The target is prefoldin subunit 4 from core chlorophytes.

Target sequence: MSGSIQKGNGGPDVAFEDQENINSFNKLFTRSSEIEAEIKVKKTLVDDLEDASNELMLADEEEVRYVVGECFYHAAPDEAEENIQKAADEAKENLTSLEAELESTKAQMADLKKVLYGKFGNSINLD

Starting antibody Fv: VH: QVQLVQSGAEVKKPGASVKVSCKAFGYTFTDLDIHWVRQAPGQGLEWVGWINPKNGNTNYAQKFQGRVTMTRDTSISTAYMELSRLRSDDTAVYYCARLASEGRALDIWGQGTMVTVSS VL: DIQMTQSPSSVSASVGDRVTIACRASESNSSKANWYQQRPGKAPQLLIYAASNLQSGVPSRFSGSGSGTDFTLTINSLQPEDFATYYCQQHHILTSTFGGGTKLEIK

The predicted pose of the binder on its target:
Amino acid sequence: MSGSIQKGNGGPDVAFEDQENINSFNKLFTRSSEIEAEIKVKKTLVDDLEDASNELMLADEEEVRYVVGECFYHAAPDEAEENIQKAADEAKENLTSLEAELESTKAQMADLKKVLYGKFGNSINLD
Amino acid sequence: QVQLVQSGAEVKKPGASVKVSCKAFGYTFTDLDIHWVRQAPGQGLEWVGWINPKNGNTNYAQKFQGRVTMTRDTSISTAYMELSRLRSDDTAVYYCARLASEGRALDIWGQGTMVTVSS
Amino acid sequence: DIQMTQSPSSVSASVGDRVTIACRASESNSSKANWYQQRPGKAPQLLIYAASNLQSGVPSRFSGSGSGTDFTLTINSLQPEDFATYYCQQHHILTSTFGGGTKLEIK
């Protein structure tokens, strides 16, 4: 009897450590997808805030309507400008944090790919 | 030209073992895994397992665990599949095939080796 | 255990017809199906990889589509040389699974 003595479907060479690495990769893959979606939302928010600022510059009304997320606000032009800037600053800080987490997540995924492809060749499917 | 060339047909009795070879030409043998697939007469394709030729690591379908051994000799670019304790329902054509990096599809197949197990 | 269910198991058609063959995986995952043609007495040959990509040298009348659990192979304008058995296959994390096959016969 040759080959791996490891349990599992089809693979005596699949150790517990290998299954843990596969599980870790799958968790990171899910997290990276979530982060990418959040980044897209935050980038849209920043674009929307720039559009609101442009509308404020064109407005001749005593109060203006603007959007932060799904909420509508009414304020005097100078108050609206201040609120738009605060929301933009917060969105930019969140973007920076999300982008750092994404980079770290992808680096960990690359490390796990190297280990797993090194052991199993191209037969392992981590897509 | 990329190809896989397999050893010739075998006739075996129940309880014996068979070892089929698969020699690779036209590419770097250690770059891509070799899969083994069998087909009983009149039946569909059945995946048996794979070997990573670089390091010899393997994975077998559960049905064959304990009876199949896949090895390779990198000096002659050859993969092997040995099936032990043969039964009449192991009568089949045994194929080796190369796993392509793109799509993880079996892009190059050997010509097949008929293994007949009869009392 | 992921299973690939292929339908129909056989189909009879005329030259020039359009034929569609279906393959369903028992679990949804990111893997895509590959398609193989096997002519009588010959080894299988790759036709389509990753659901929709045509292998080099395969006629353009063959096409594939699908995602998730449902995949299809279509032959547009069936030719006499297309008599064969067709298999879908999916490569999972560490294992591979073939569908049961579809035998294509000419009327």
């Amino acid at each position: 009897m040759s080959g791996s003595i490891q349990k599992g479907n089809g693979g005596p060479d699949v150790a517990f450590e290998d299954q843990e690495n596969i599980n870790s990769f799958n968790k990171l893959f899910t997290r990276s997808s979530e982060i990418e979606a959040e980044i897209k939302v935050k980038k849209t928010l920043v674009d929307d805030l720039e559009d609101a600022s442009n509308e404020l510059m064109l407005a001749d009304e005593e109060e203006v309507r603007y959007v932060v997320g799904e909420c509508f606000y009414h304020a005097a032009p100078d108050e609206a400008e201040e609120n738009i800037q605060k929301a933009a600053d917060e969105a930019k800080e969140n973007l920076t944090s999300l982008e750092a987490e994404l980079e770290s997540t992808k680096a960990q995924m690359a490390d796990l790919k190297k280990v797993l492809y090194g052991k199993f060749g191209n037969s392992i499917n981590l897509d | 030209q990329v190809q896989l060339v397999q050893s010739g047909a075998e006739v075996k009795k129940p309880g014996a073992s068979v070892k089929v070879s698969c020699k690779a030409f036209g590419y770097t043998f250690t770059d891509l895994d070799i899969h083994w697939v069998r087909q009983a007469p009149g039946q569909g394709l059945e995946w048996v397992g794979w070997i990573n030729p670089k390091n010899g690591n393997t994975n077998y379908a559960q049905k064959f665990q304990g009876r199949v051994t896949m090895t390779r000799d990198t000096s002659i670019s050859t993969a092997y599949m040995e099936l032990s304790r043969l039964r009449s329902d192991d009568t089949a054509v045994y194929y080796c095939a190369r796993l392509a990096s793109e799509g993880r599809a079996l892009d190059i197949w050997g010509q097949g080796t008929m293994v007949t197990v009869s009392s | 255990d992921i299973q690939m269910t292929q339908s129909p198991s056989s189909v009879s058609a005329s030259v020039g017809d359009r034929v569609t063959i279906a393959c369903r995986a028992s679990e949804s995952n990111s893997s895509k199906a590959n398609w193989y043609q096997q002519r009588p007495g010959k080894a299988p040959q790759l036709l389509i990889y990753a659901a929709s990509n045509l292998q080099s040298g395969v006629p353009s009348r063959f096409s594939g589509s699908g995602s998730g659990t449902d995949f299809t192979l279509t032959i547009n304008s069936l030719q006499p040389e297309d008599f064969a058995t067709y298999y879908c296959q999916q490569h999972h994390i560490l294992t591979s699974t073939f569908g049961g096959g579809t035998k294509l016969e000419i009327k």

All structures and effects described here are computed predictions, with no experimental confirmation.

Trial 1 makes H:L99E and L:I93T, and the predicted binding call is weaker than the starting design, which remains the incumbent. (H: and L: mark the heavy and light chains, target residues have no prefix, and each chain is numbered sequentially.) The substitutions make hydrophobic positions in CDR-H3 and CDR-L3 polar. That may remove useful packing surface, but neither design has a reliable pose to confirm it.

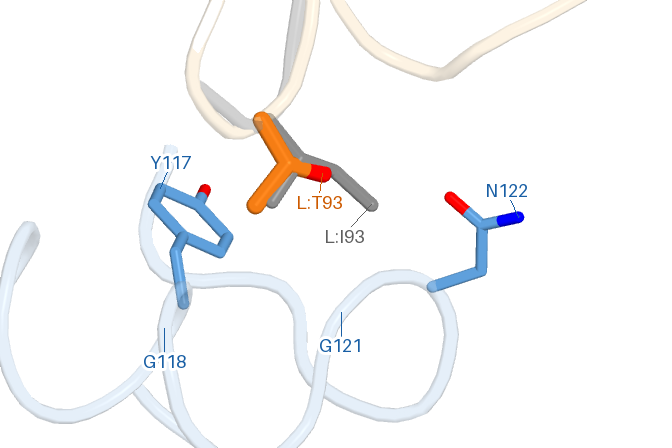
L:I93T near target Y117, G118, G121 and N122, with the old binder laid onto the new pose, the old side chain gray, the new one orange and target residues blue. Each close-up shows one of several predicted models, with close polar atoms joined by dashes; a bond that most other predictions lack is treated as absent in the text.

What H:N57Y and L:H92T do in trial 2 is leave predicted binding about as it was. CDR-H2 gains an aromatic ring, while CDR-L3 trades one for a small hydroxyl side chain. The binder's placement is uncertain before and after, so the tie says little about either position, and the incumbent stays.

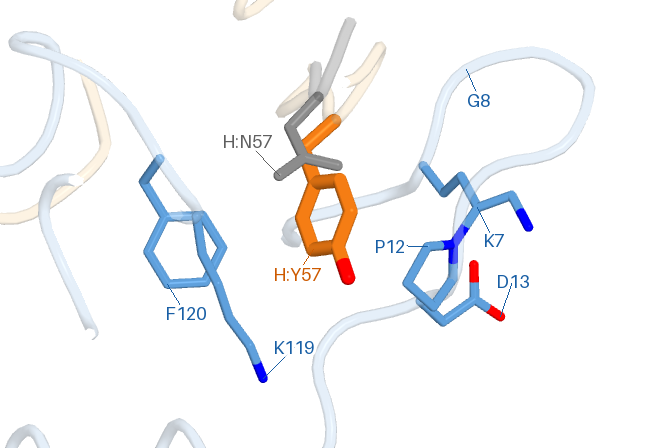
H:N57Y with target K7, G8, P12, D13, K119 and F120.

Under H:D33I and H:R104G, in trial 3, predicted binding is impaired. CDR-H1 loses a carboxylate, and CDR-H3 exchanges a long, positively charged hydrogen-bond donor for flexible glycine. Either could cost polar interactions, though there are no dependable contacts to explain the result.

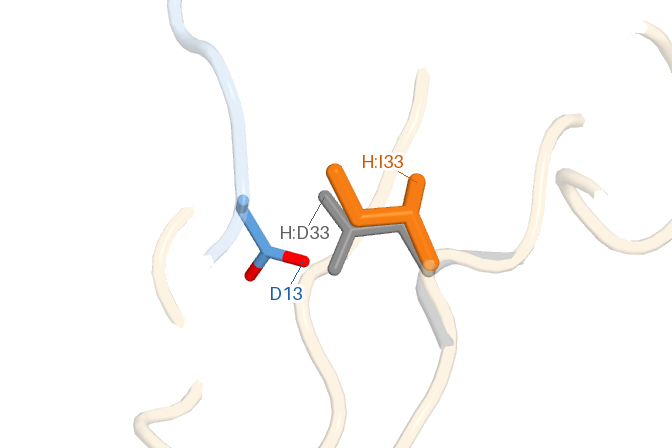
H:D33I near target D13, with the old binder laid onto the new pose.

In trial 4, H:R104I and L:S30N render the modelled binder less sticky toward the target. The CDR-H3 arginine becomes hydrophobic, and a CDR-L1 serine becomes a larger amide. The pose is still unresolved. Both variants lacking H:R104 fall behind, which hints that the arginine is useful, but each carries a second substitution.

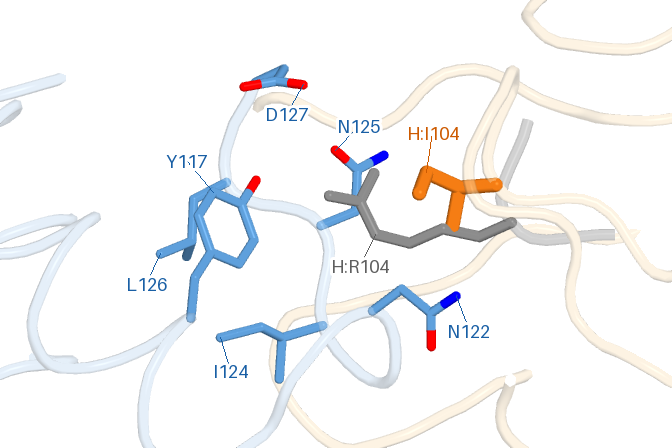
H:R104I with target Y117, N122 and I124 through D127.

Trial 5 makes H:T58N and H:A100Y, and the predicted call is improved binding, so this variant becomes the incumbent. The binder now takes a definite position on the target. H:N58 in CDR-H2 grazes G10 through D13, and H:Y100 in CDR-H3 brushes N122. Such faint contacts hardly explain the gain. The larger side chain at H:100 may help shape its loop, but the substitutions are not tested separately.

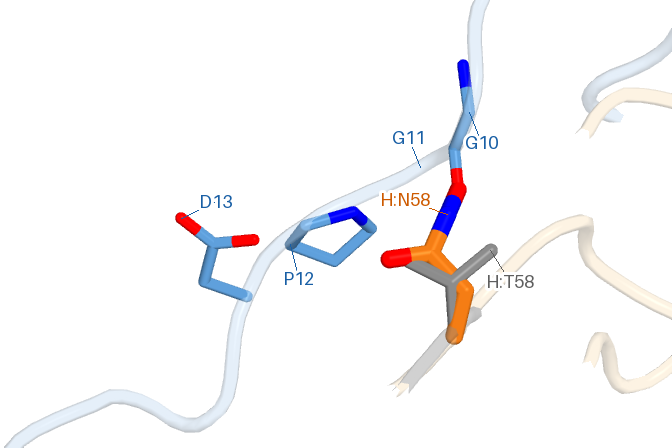
H:T58N beside target G10 through D13, with the old binder laid onto the new pose.

The effect of H:G56S and H:N59V in trial 6 is to reduce predicted binding. In the incumbent's CDR-H2, H:G56 has no consistent contact with the target and H:N59 only skims V14, yet the variant loses its defined pose. The cause may be internal to the loop, since glycine allows backbone angles that serine disfavors and valine adds a branch close to the main chain.

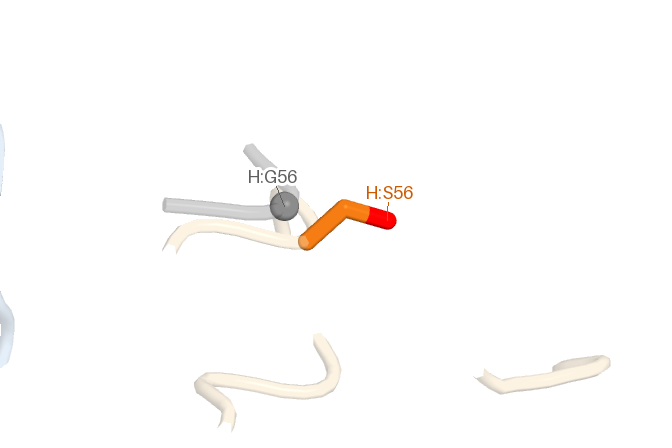
H:G56S, with no target residue near enough to draw.

Predicted binding under trial 7's H:N52E and H:Y100G is severely impaired. H:N52 in CDR-H2 hydrogen-bonds to the backbone of K119 and rests against F120. Glutamate is longer, charged and unable to donate a side-chain hydrogen bond, so it may fit poorly there. Glycine at H:100 gives up a light touch on N122 and could loosen CDR-H3. The variant cannot be placed reliably, and either change may be responsible.

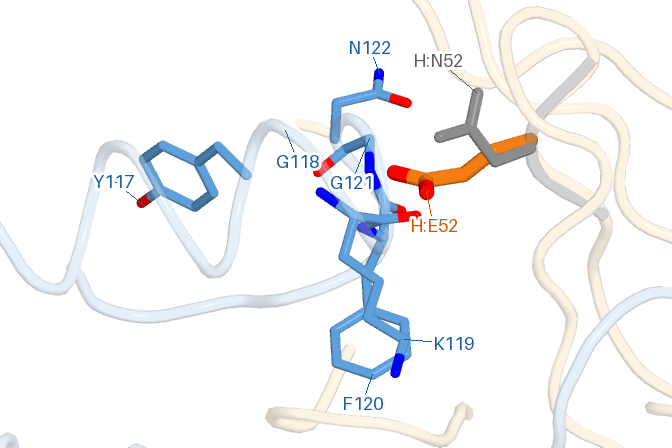
H:N52E near target Y117 through N122, with the variant laid onto the earlier design's pose.

In trial 8, H:D33E and H:N57G are predicted to make the binder far less sticky. H:D33 lies against G121 and S123, hydrogen-bonding to the side chain and backbone of S123 and, through its own backbone, to N122. H:N57 packs against K119 and bonds to its backbone. No dependable pose survives the substitutions. Glutamate keeps the charge but may overshoot this close polar fit, while glycine removes the amide that meets K119.

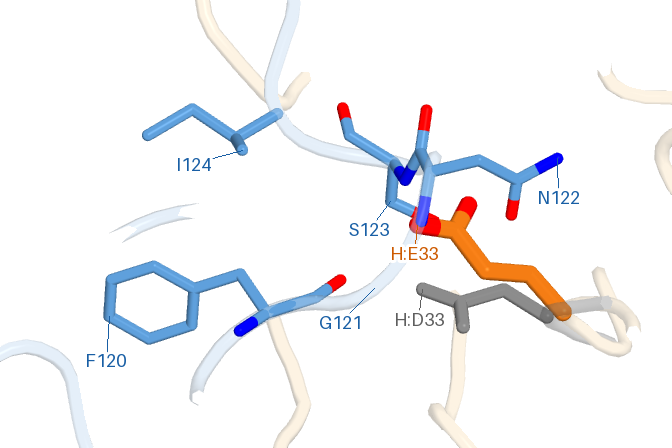
H:D33E near target F120 through I124, with the variant laid onto the earlier design's pose.

For H:D33N and H:Y100T, in trial 9, the predicted call is essentially unchanged, and the incumbent is retained. H:N33 keeps the packing against G121 and S123 and the bonds to N122 and the S123 side chain, while bonding to the backbone of F120 in place of that of S123. H:T100 brushes N122 as tyrosine does. Unless the effects cancel, H:33 seems to depend on short length and polarity more than charge, and H:100 can do without a ring.

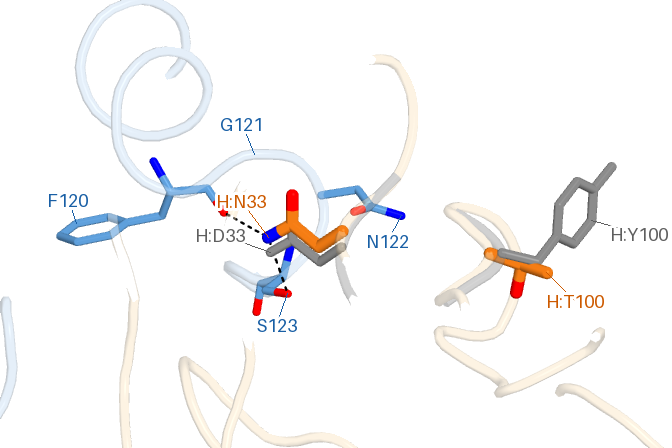
H:D33N and H:Y100T with target F120 through S123.

What H:L32I and H:G56Q do in trial 10 is lower predicted binding. H:L32 in CDR-H1 only just reaches N122, and H:G56 has no regular partner, so lost contacts do little to explain why the pose becomes uncertain. Both replacements of H:G56 accompany a decline, consistent with a structural role for glycine, although isoleucine could also disturb the neighboring H:D33.

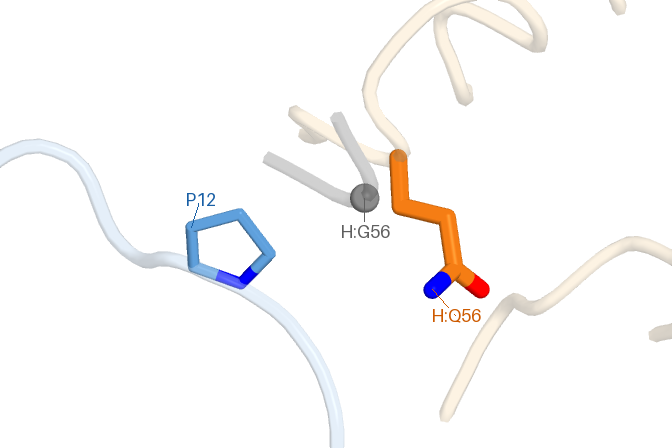
H:G56Q with target P12.

With L:H92N and L:L94F, in trial 11, modelled binding is greatly impaired. In CDR-L3, L:H92 makes only glancing contact with S123 and N125, whereas L:L94 nestles among V14, I22, F120 and I124. The variant has no settled pose. Phenylalanine is also hydrophobic, but its broad, rigid ring may not fit the space leucine occupies. A cost from losing the histidine cannot be excluded.

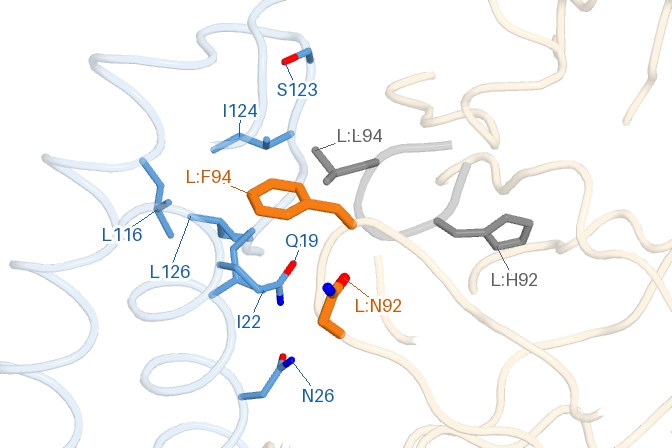
L:L94F and L:H92N with target Q19, I22, N26, L116, S123, I124 and L126.

In trial 12, L:H91N and L:H92N leave the binder much less sticky in the prediction, with no reliable placement. L:H91 packs against S123, bonds to its backbone, and uses its own backbone to bond to N125. Asparagine remains polar but probably lacks the ring's reach and packing surface. Because L:H92N is shared with trial 11, that position may also matter more than its faint contacts suggest.

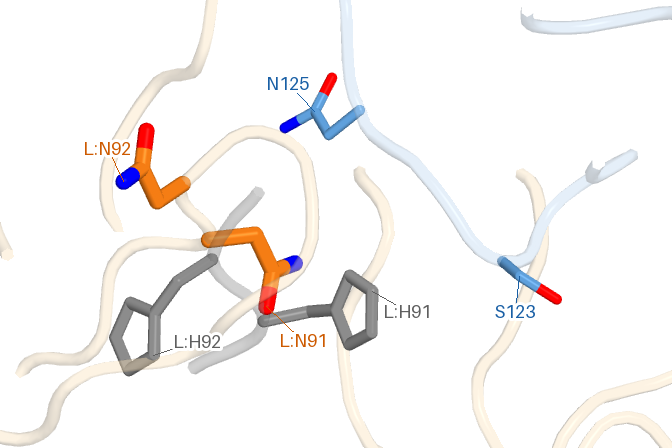
L:H91N and L:H92N with target S123 and N125.

Trial 13 makes H:N55S and L:I93D, and the predicted call is far weaker than the incumbent. H:N55 in CDR-H2 bonds to the backbone of G118 and K119, which serine may be too short to reach. L:I93 sits against I22 and I124 and forms a main-chain hydrogen bond with the backbone of N125. Aspartate would put a charge against those hydrophobic side chains, a likely penalty, though the variant's pose is too uncertain to show it.

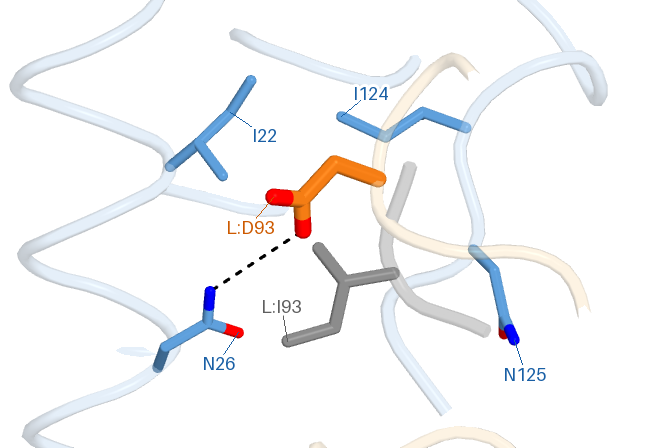
L:I93D with target I22, N26, I124 and N125.

The effect of H:N58T and L:I93L in trial 14 is to boost predicted binding, and both pass into the new incumbent. The pose shifts. H:58 returns to threonine and gives up its marginal contact with G10 through D13, so that contact appears dispensable. L:L93 keeps the packing against I22 and the backbone bond with N125, but no longer meets I124. Leucine branches farther from the backbone and may let CDR-L3 seat more comfortably, but the contacts alone do not account for the gain.

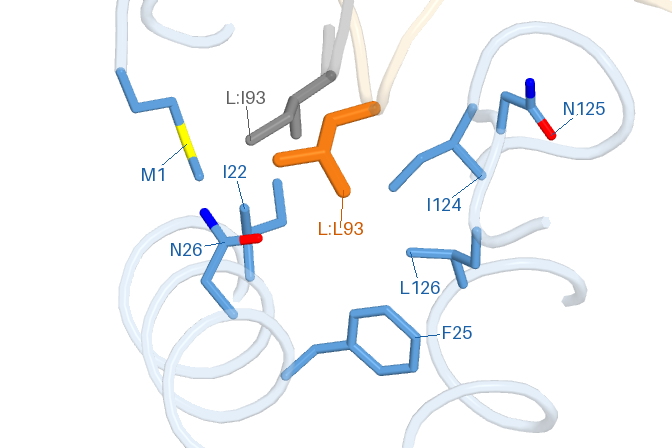
L:I93L with target M1, I22, F25, N26 and I124 through L126.

Under H:S101D and L:L93I, in trial 15, predicted binding is roughly preserved, and neither substitution is carried forward. H:D101 in CDR-H3 turns a slight touch on N122 into a hydrogen bond, and L:I93 regains I124, while H:D33 stops packing against S123. Gains and losses may offset each other. An added hydrogen bond also need not help, since a carboxylate must shed water to form it.

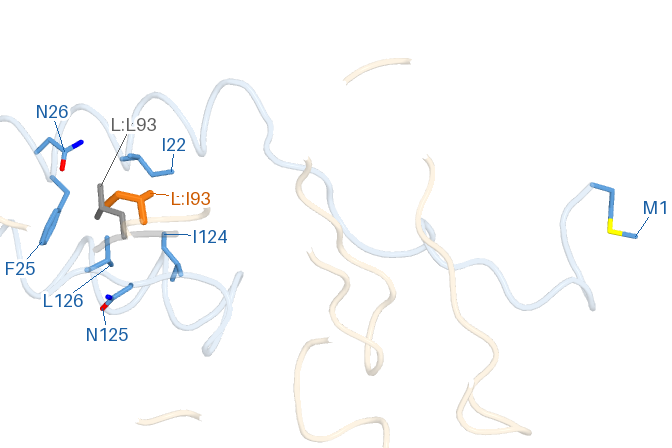
L:L93I with target M1, I22, F25, N26 and I124 through L126.

In trial 16, H:L99D and L:S28T render the modelled binder far less sticky. In the incumbent, H:L99 leans on N122 and L:S28 in CDR-L1 grazes F29, while the variant has no trustworthy pose. As in trial 1, an acid at H:99 accompanies a decline, suggesting that negative charge is poorly accommodated at the base of CDR-H3. Neither trial isolates that effect.

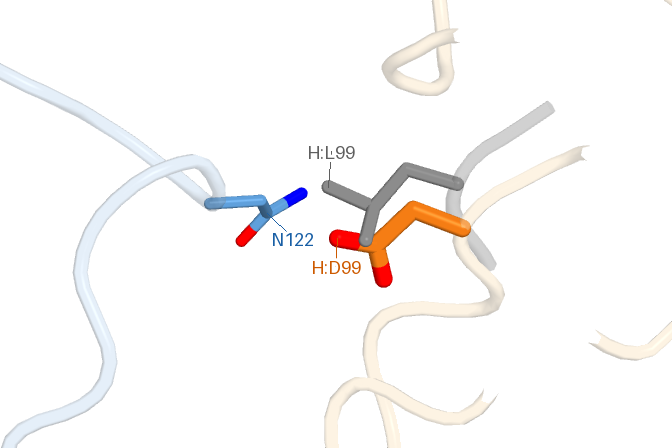
H:L99D with target N122.

Trial 17 makes L:N29L and L:S30N, and the predicted call is greatly improved binding, which gives a new incumbent. The pose shifts, with L:N30 taking over the packing against F29 from L:N29, whose leucine replacement only skims the ring. Where L:S30 has no lasting contact, L:N30 also bonds to the backbone of D127. Nearby, L:S28 gains a hydrogen bond to S33, and L:K32 packs against N125 and bonds to the D127 backbone. In exchange, H:L99 and H:R104 stop packing against N122, and L:S31 loses its bond to N125. The gain plausibly comes from fuller engagement of CDR-L1. L:S30N also appears in the weaker variant of trial 4, so it cannot take the credit alone.

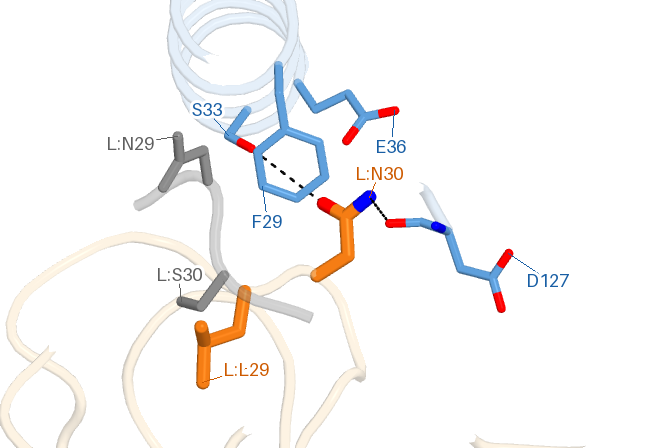
L:S30N and L:N29L near target F29, S33, E36 and D127, with the old binder laid onto the new pose.

The trial 17 design ranks best overall, with predicted binding far above the start and moderate confidence in its interface. It differs from the start by H:A100Y, L:N29L, L:S30N and L:I93L.

Final sequence: VH: QVQLVQSGAEVKKPGASVKVSCKAFGYTFTDLDIHWVRQAPGQGLEWVGWINPKNGNTNYAQKFQGRVTMTRDTSISTAYMELSRLRSDDTAVYYCARLYSEGRALDIWGQGTMVTVSS VL: DIQMTQSPSSVSASVGDRVTIACRASESLNSKANWYQQRPGKAPQLLIYAASNLQSGVPSRFSGSGSGTDFTLTINSLQPEDFATYYCQQHHLLTSTFGGGTKLEIK

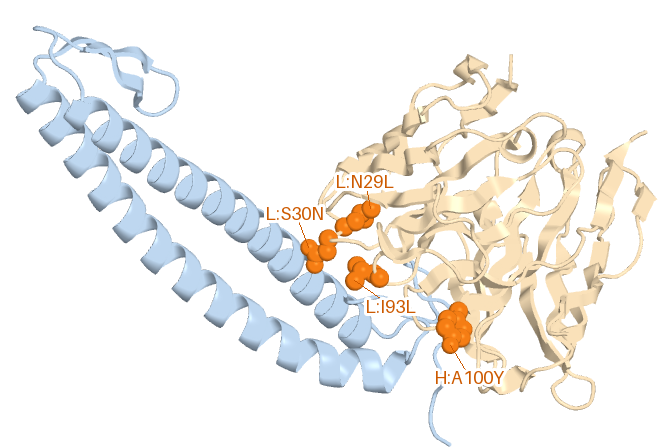
The whole final complex, with the target pale blue, the binder pale orange and side chains that differ from the start as orange spheres.

The predictions favor a binder that holds both the target's helical face from I22 to S33 and its C-terminal loop from N122 to D127. On the hydrophobic side they favor aliphatic residues, with L:L94 against I22, F120 and I124, and L:L93 against F25 and N26. L:N30, L:K32 and L:H92 surround F29, while L:H92 bonds to N26 and L:S28 to S33.

Along the terminal loop they favor hydrogen bonding, much of it to the target's backbone. A short polar residue at H:33, aspartate or possibly asparagine, meets S123 beside the ring of H:W50. The long donors H:R104 and L:K32 reach the backbone at N122 and I124, and at N125 and D127, respectively. L:N30 also bonds to D127, and the main chain of L:H91 and L:L93 holds N125.

The predictions disfavor acids at H:99, polar or charged residues at L:93, phenylalanine at L:94, glutamate or isoleucine at H:33, glycine at H:100, asparagine in place of the CDR-L3 histidines, and loss of H:R104. They also lean toward keeping H:N52, H:N55 and H:G56, although these are not among the final pose's main contacts. Every trial changes a pair of residues, so each of these single-position preferences remains an inference.